Substitutions in an antibody Fv modelled against a DUF2789 domain-containing protein

Target, a DUF2789 domain-containing protein from Pseudomonadota: MDTSPHNFAALFKQLGLPNSHQEIDAFLAAHRLADGQALADAPFWNAAQAEFLREALEEDSDWAEEVDELACRLSR

Starting Fv: VH: QVQLVQSGAEVKKPGASVKVSCKASGYTFTDYFINWMRQAPGQGLEWMGWIYPKDGGTTYADKFQGRVTFTLDTSISTAYMELSRLRSDDTAVYYCARSDVELPTFSLGYWGQGTLVTVSS VL: DVVMTQSPLSLPVTLGQPASISCRSSQSLTAAVGISNLHWYLQKPGQSPQLLIYLVSDRYSGVPDRFSGSGSGTDFTLKISRVEAEDVGVYYCMQSFSDLYTFGQGTKLEIK

Residues were numbered sequentially along each chain, and those of the antibody are marked heavy or light. The heavy chain initially met the target helix bearing Gln22, Glu23, Asp25, Ala26 and Ala30. The light chain covered target Lys13 to Gly16 and a neighbouring patch of Asn46, Ala48, Gln49 and Phe52, and also reached Glu23.

All structures and binding effects were computed rather than measured. Each design was built on and compared with the template, meaning the best design up to that point.

Design 1. Heavy Tyr52Asp replaced a CDR-H2 tyrosine that lay against target Gln22, Asp25 and Ala26 and hydrogen-bonded to Asp25. The predicted binding outcome, relative to the template, was a large loss. No reliable pose emerged. The substitution probably both removed a packing surface and set a negative charge beside target Asp25.

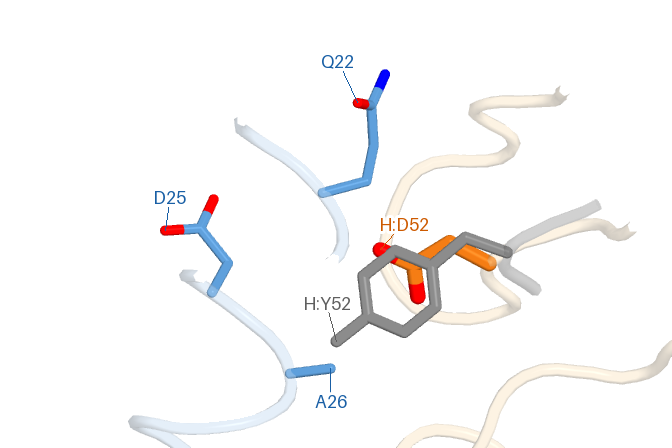
Heavy Tyr52Asp, with the old side chain in gray, the new one in orange and target Gln22, Asp25 and Ala26 in blue. Only one of the repeated predictions is pictured each time, with dashes for its possible hydrogen bonds; the text goes by what most predictions agree on, which may be fewer bonds.

Design 2. Heavy Tyr52Arg was combined with heavy Pro104His in CDR-H3 and light Ala31Tyr in CDR-L1. The tyrosine had engaged target Gln22, Asp25 and Ala26, whereas the proline only grazed target Leu17 and Phe44, and the alanine target Lys13 to Gly16. The computed affinity trailed that of the template. The complex could not be modelled with confidence, and no one substitution could be blamed.

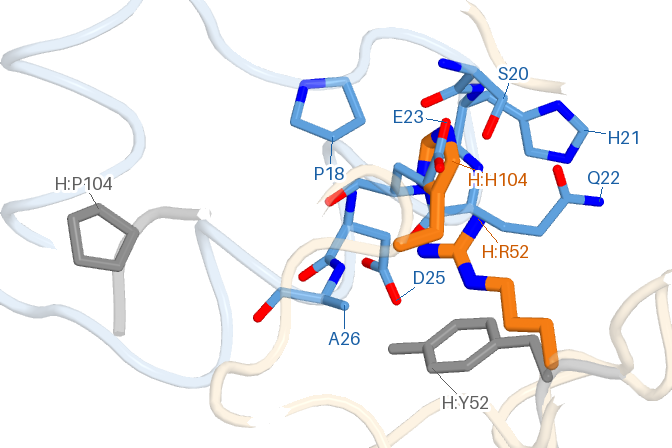
Heavy Tyr52Arg and Pro104His overlaid on the template's pose, near target Pro18, Gln22, Glu23, Asp25 and Ala26.

Design 3. Heavy Pro104Asp altered the proline that skimmed target Leu17 and Phe44. Predicted affinity stayed near the template's baseline. The aspartate rested against target Phe27 and His31 and hydrogen-bonded to His31, while heavy Tyr52 lost its packing and hydrogen bond with target Asp25. These changes may have cancelled out, and the proline was retained.

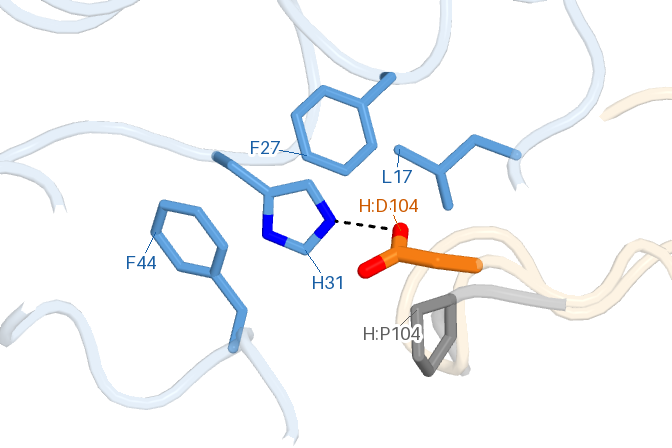
Heavy Pro104Asp with target Leu17, Phe27, His31 and Phe44.

Design 4. Heavy Phe33Gly removed a CDR-H1 side chain that covered target Gln22, Glu23 and Ala26. The variant was predicted to be far less able to bind than the template. Its placement on the target was uncertain. Glycine presumably left a gap where a nonpolar group had met the helix, and it may also have loosened the loop.

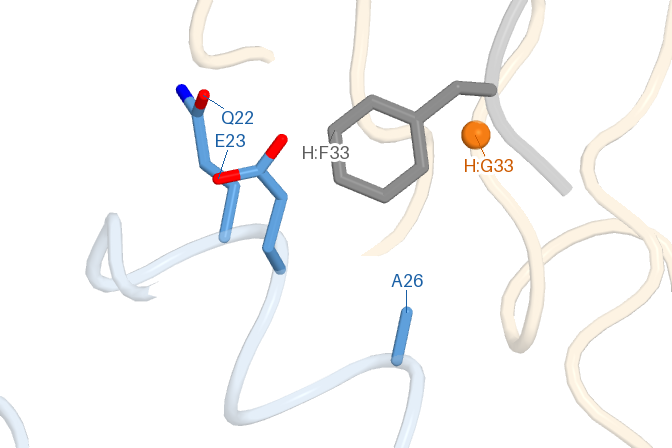
Heavy Phe33Gly with target Gln22, Glu23 and Ala26.

Design 5. Heavy Asp31Glu, heavy Phe33Asp and light Val33Leu were introduced together. In CDR-H1, heavy Asp31 had brushed target Ala26, and heavy Phe33 had covered target Gln22, Glu23 and Ala26. In CDR-L1, light Val33 had nestled among target Gln14, Leu15, Ala48, Gln49 and Phe52, sharing a backbone hydrogen bond with Gln14. Against the template, the modelled result was a large loss of binding. No dependable pose was found. A carboxylate near target Glu23 or crowding by the larger leucine could have been responsible, but neither was tested alone.

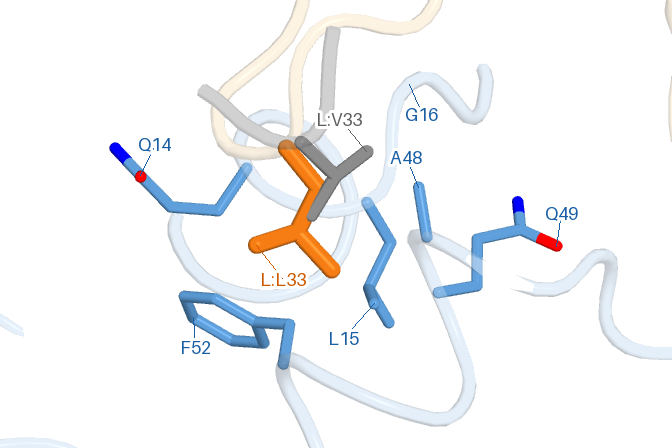
Light Val33Leu overlaid on the template's pose, with target Gln14, Leu15, Ala48, Gln49 and Phe52.

Design 6. Heavy Phe33Leu exchanged the ring over target Gln22, Glu23 and Ala26 for a branched aliphatic group. Its predicted affinity exceeded that of the template, and the substitution was carried forward. Leucine still met target Glu23 and Ala26 but no longer Gln22, which now hydrogen-bonded to heavy Asp55. Heavy Asp31 also came against target Ala29. A smaller hydrophobic side chain apparently preserved the useful packing while letting neighbouring residues approach the helix.

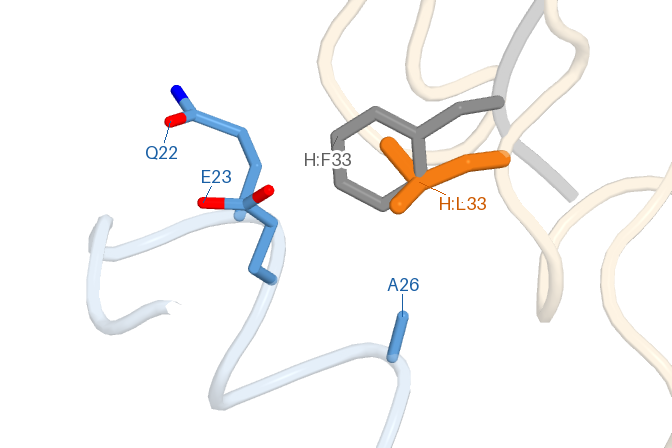
Heavy Phe33Leu with target Gln22, Glu23 and Ala26.

Design 7. Light Asp58Glu lengthened a CDR-L2 side chain that hydrogen-bonded to target Asn46. Computed affinity remained about level with the template, which was kept. Glutamate made only glancing contact with target Asn46, suggesting that the hydrogen bond had contributed little.

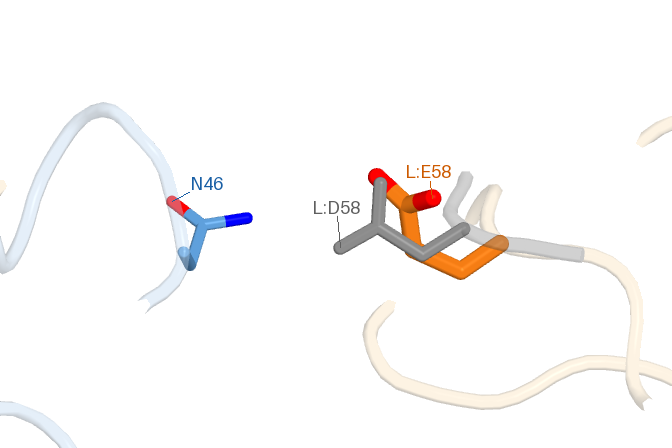
Light Asp58Glu with target Asn46.

Design 8. Light Tyr101Arg replaced a CDR-L3 tyrosine that hydrogen-bonded to target Glu23. The variant was predicted to be better able to bind and became the template. Arginine formed a salt bridge with target Glu23. In addition, heavy Tyr52 gained a hydrogen bond to the backbone of target Ala26, and heavy Asp55 settled against target Gln22. Charge pairing may have helped, although the benefit could also have come from these heavy-chain adjustments.

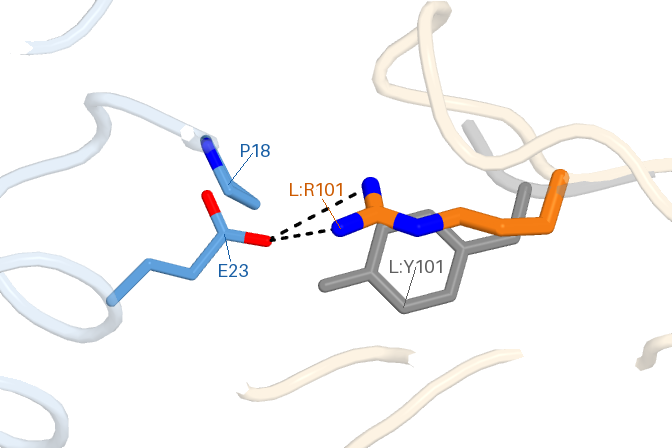
Light Tyr101Arg with target Pro18 and Glu23.

Design 9. Heavy Asp31Asn accompanied light Leu55Phe in CDR-L2 and light Arg101Asp. The original residues had, respectively, rested on target Ala29, grazed target Asn46 and paired with target Glu23. The predicted binding outcome was essentially neutral, and the template stood. Heavy Asn31 kept its contact, light Phe55 lay more fully against target Asn46, and light Asp101 had no lasting partner. Either the other substitutions offset the missing salt bridge, or the bridge itself was worth little.

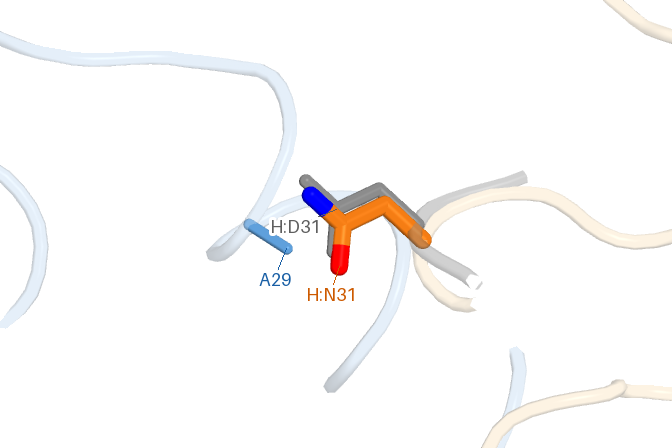
Heavy Asp31Asn with target Ala29.

Design 10. The heavy chain received Asp31Ser, Trp50Tyr and Tyr52Asn. The aspartate had touched target Ala29, and the CDR-H2 tryptophan target Gln22 and Glu23. The tyrosine had spanned target Gln22, Asp25 and Ala26, hydrogen-bonding to Asp25 and the Ala26 backbone. Expected affinity fell far short of the template's. The model gave no trustworthy pose. Shrinking neighbouring aromatic residues plausibly stripped packing from the helix, though the individual effects were not separated.

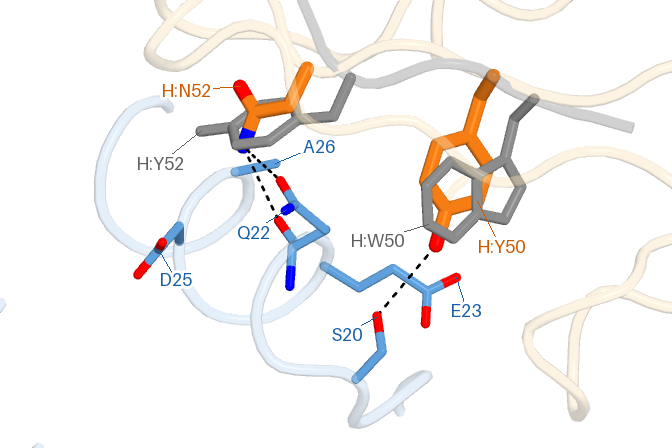
Heavy Tyr52Asn and Trp50Tyr with target Ser20, Gln22, Glu23, Asp25 and Ala26.

Design 11. Heavy Gly109Asp in CDR-H3 was joined by light Ala32Gly and Ile35Val in CDR-L1. Heavy Gly109 had made no persistent contact, light Ala32 had leaned on target Gln14, and light Ile35 on target Asn46 and Gln49. Together the substitutions raised predicted affinity above the template's, and all were adopted. Light Gly32 formed a backbone-to-backbone hydrogen bond with target Gln14, light Val35 met target Gly16 and Gln49, and heavy Asp109 remained unengaged. At target His31, heavy Glu102 took over a backbone hydrogen bond from heavy Val101, and heavy Pro104 added packing. Heavy Asp31 left target Ala29, and heavy Tyr52 lost its bond to target Ala26. Smaller side chains may have let CDR-L1 sit closer, but an indirect effect through CDR-H3 was also possible.

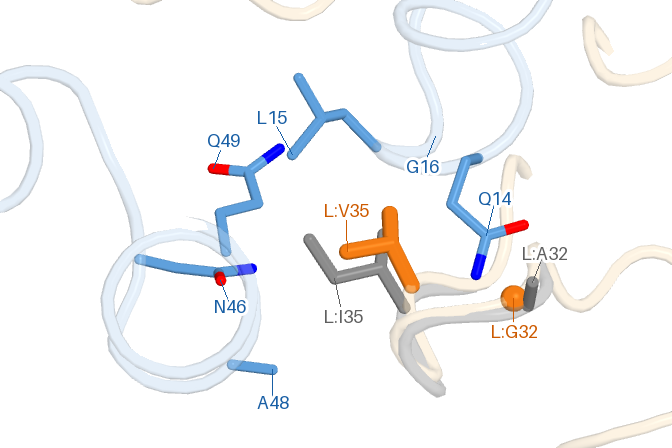
Light Ile35Val and Ala32Gly with target Gln14, Gly16, Asn46 and Gln49.

Design 12. Heavy Tyr52His put a smaller ring in place of the tyrosine that covered target Gln22, Asp25 and Ala26 and hydrogen-bonded to Asp25. In the model, this left the Fv far less able to bind than the template. Histidine reached only target Gln22, touching it and hydrogen-bonding to its backbone. Contacts also shifted elsewhere, with heavy Pro104 moving from target His31 to Leu17. Aromatic character alone thus seemed insufficient without the reach of tyrosine.

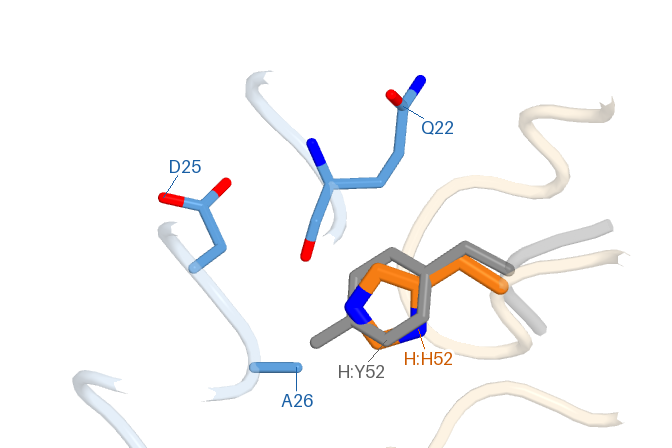
Heavy Tyr52His with target Gln22, Asp25 and Ala26.

Design 13. Heavy Tyr52Asn, now alone, placed a short amide where tyrosine had met target Gln22, Asp25 and Ala26. Compared with the template, the computed outcome was a large loss of binding. No convincing pose was obtained. Because asparagine is neutral, lost packing offered a more general explanation at this position than charge repulsion.

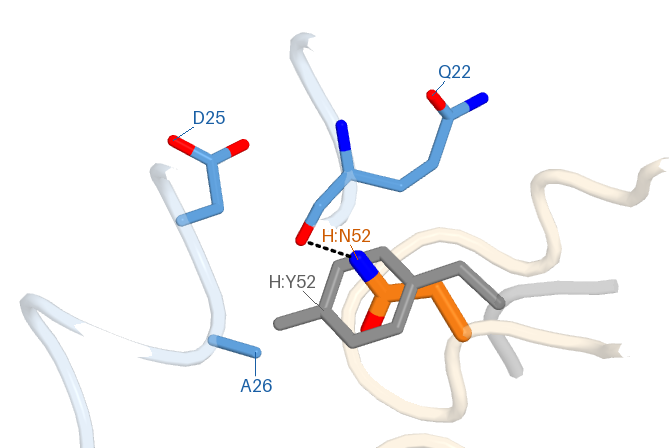
Heavy Tyr52Asn with target Gln22, Asp25 and Ala26.

Design 14. Heavy Tyr32His in CDR-H1 was combined with light Leu29Val and Ala31Ser in CDR-L1. The alanine had lightly touched target Lys13 to Gly16, and the other residues had no stable contact. Predicted affinity surpassed that of the template, and all three substitutions were kept. Light Ser31 hydrogen-bonded to the backbone of target Gln14, while heavy His32 and light Val29 stayed unengaged. Heavy Tyr52 recovered its bond to the backbone of target Ala26, and heavy Lys54 and Val101 pressed against target Asp25 and Ala30, respectively. The serine hydroxyl offered a direct explanation, but the other substitutions may have helped by reshaping their loops.

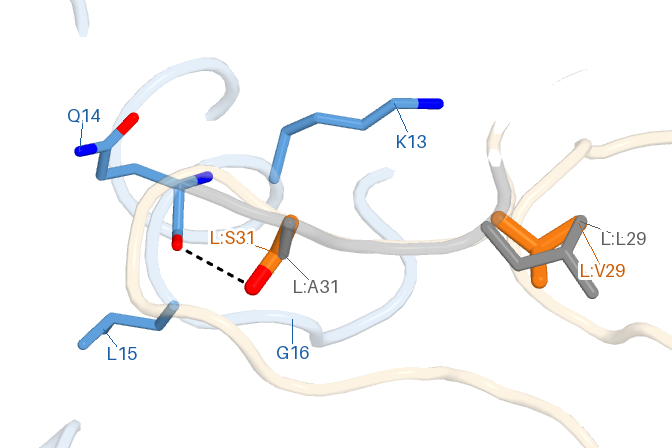
Light Ala31Ser and Leu29Val with target Lys13, Gln14, Leu15 and Gly16.

Design 15. Light Asp58Asn neutralized a residue that by then had no consistent target contact. Modelled affinity held at roughly the template's level, and the substitution was not adopted. Asparagine likewise found no partner, so charge here appeared unimportant.

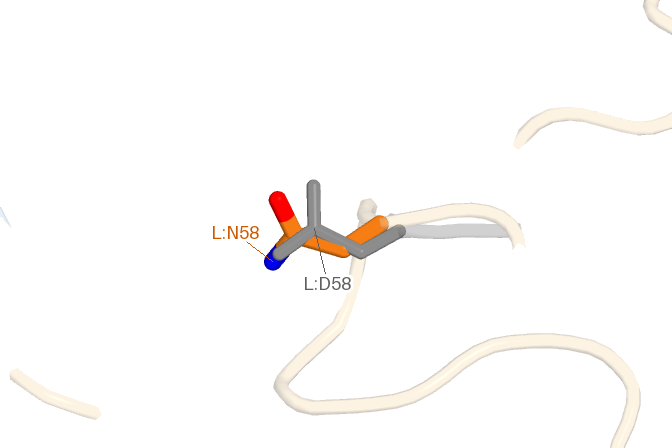
Light Asp58Asn, with no target residue near enough to be drawn.

Design 16. Light Gly32Arg added a long, charged side chain where glycine had shared a backbone hydrogen bond with target Gln14. The variant was expected to be less able to bind than the template. Arginine lay against target Gln14, but both it and light Val33 lacked the earlier backbone bonds to that residue. Its bulk probably held the two main chains apart.

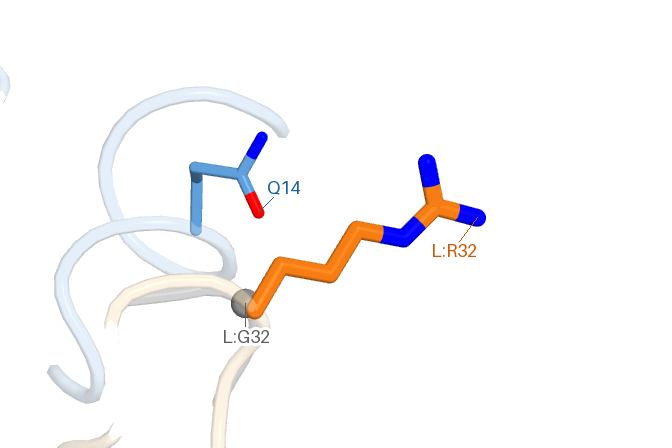
Light Gly32Arg with target Gln14.

Design 14 was the best overall and was predicted to bind far better than the starting Fv, with a confidently modelled interface. It carried heavy Tyr32His, Phe33Leu and Gly109Asp, and light Leu29Val, Ala31Ser, Ala32Gly, Ile35Val and Tyr101Arg.

Final Fv: VH: QVQLVQSGAEVKKPGASVKVSCKASGYTFTDHLINWMRQAPGQGLEWMGWIYPKDGGTTYADKFQGRVTFTLDTSISTAYMELSRLRSDDTAVYYCARSDVELPTFSLDYWGQGTLVTVSS VL: DVVMTQSPLSLPVTLGQPASISCRSSQSVTSGVGVSNLHWYLQKPGQSPQLLIYLVSDRYSGVPDRFSGSGSGTDFTLKISRVEAEDVGVYYCMQSFSDLRTFGQGTKLEIK

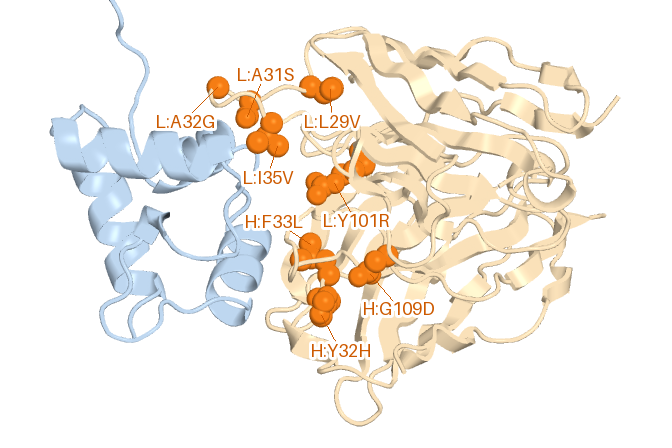
The whole final complex, with the target in pale blue, the Fv in pale orange and side chains that differ from the start as orange spheres.

Along the target helix from Gln22 to Ala26, the predictions favored tyrosine at heavy 52 and a medium-sized hydrophobic residue, leucine, at heavy 33. Around them, heavy Trp50 supplied packing, heavy Lys54 paired with target Asp25, and heavy Asp55 hydrogen-bonded to target Gln22. Heavy Val101, Pro104 and Phe106 extended the nonpolar contact to target Ala30, Phe27 and Pro18. Arginine was preferred to tyrosine at light 101, opposite target Glu23, although its salt bridge did not appear indispensable.

Around target Gln14, the predictions favored a compact CDR-L1 able to hydrogen-bond to the target backbone, with serine at light 31, glycine at light 32 and valines at light 33 and 35, though most of this evidence came from combined substitutions. Light 58 tolerated conservative changes. The substitutions to avoid were shorter polar residues at heavy 52, glycine and possibly an acid at heavy 33, and a bulky residue such as arginine at light 32.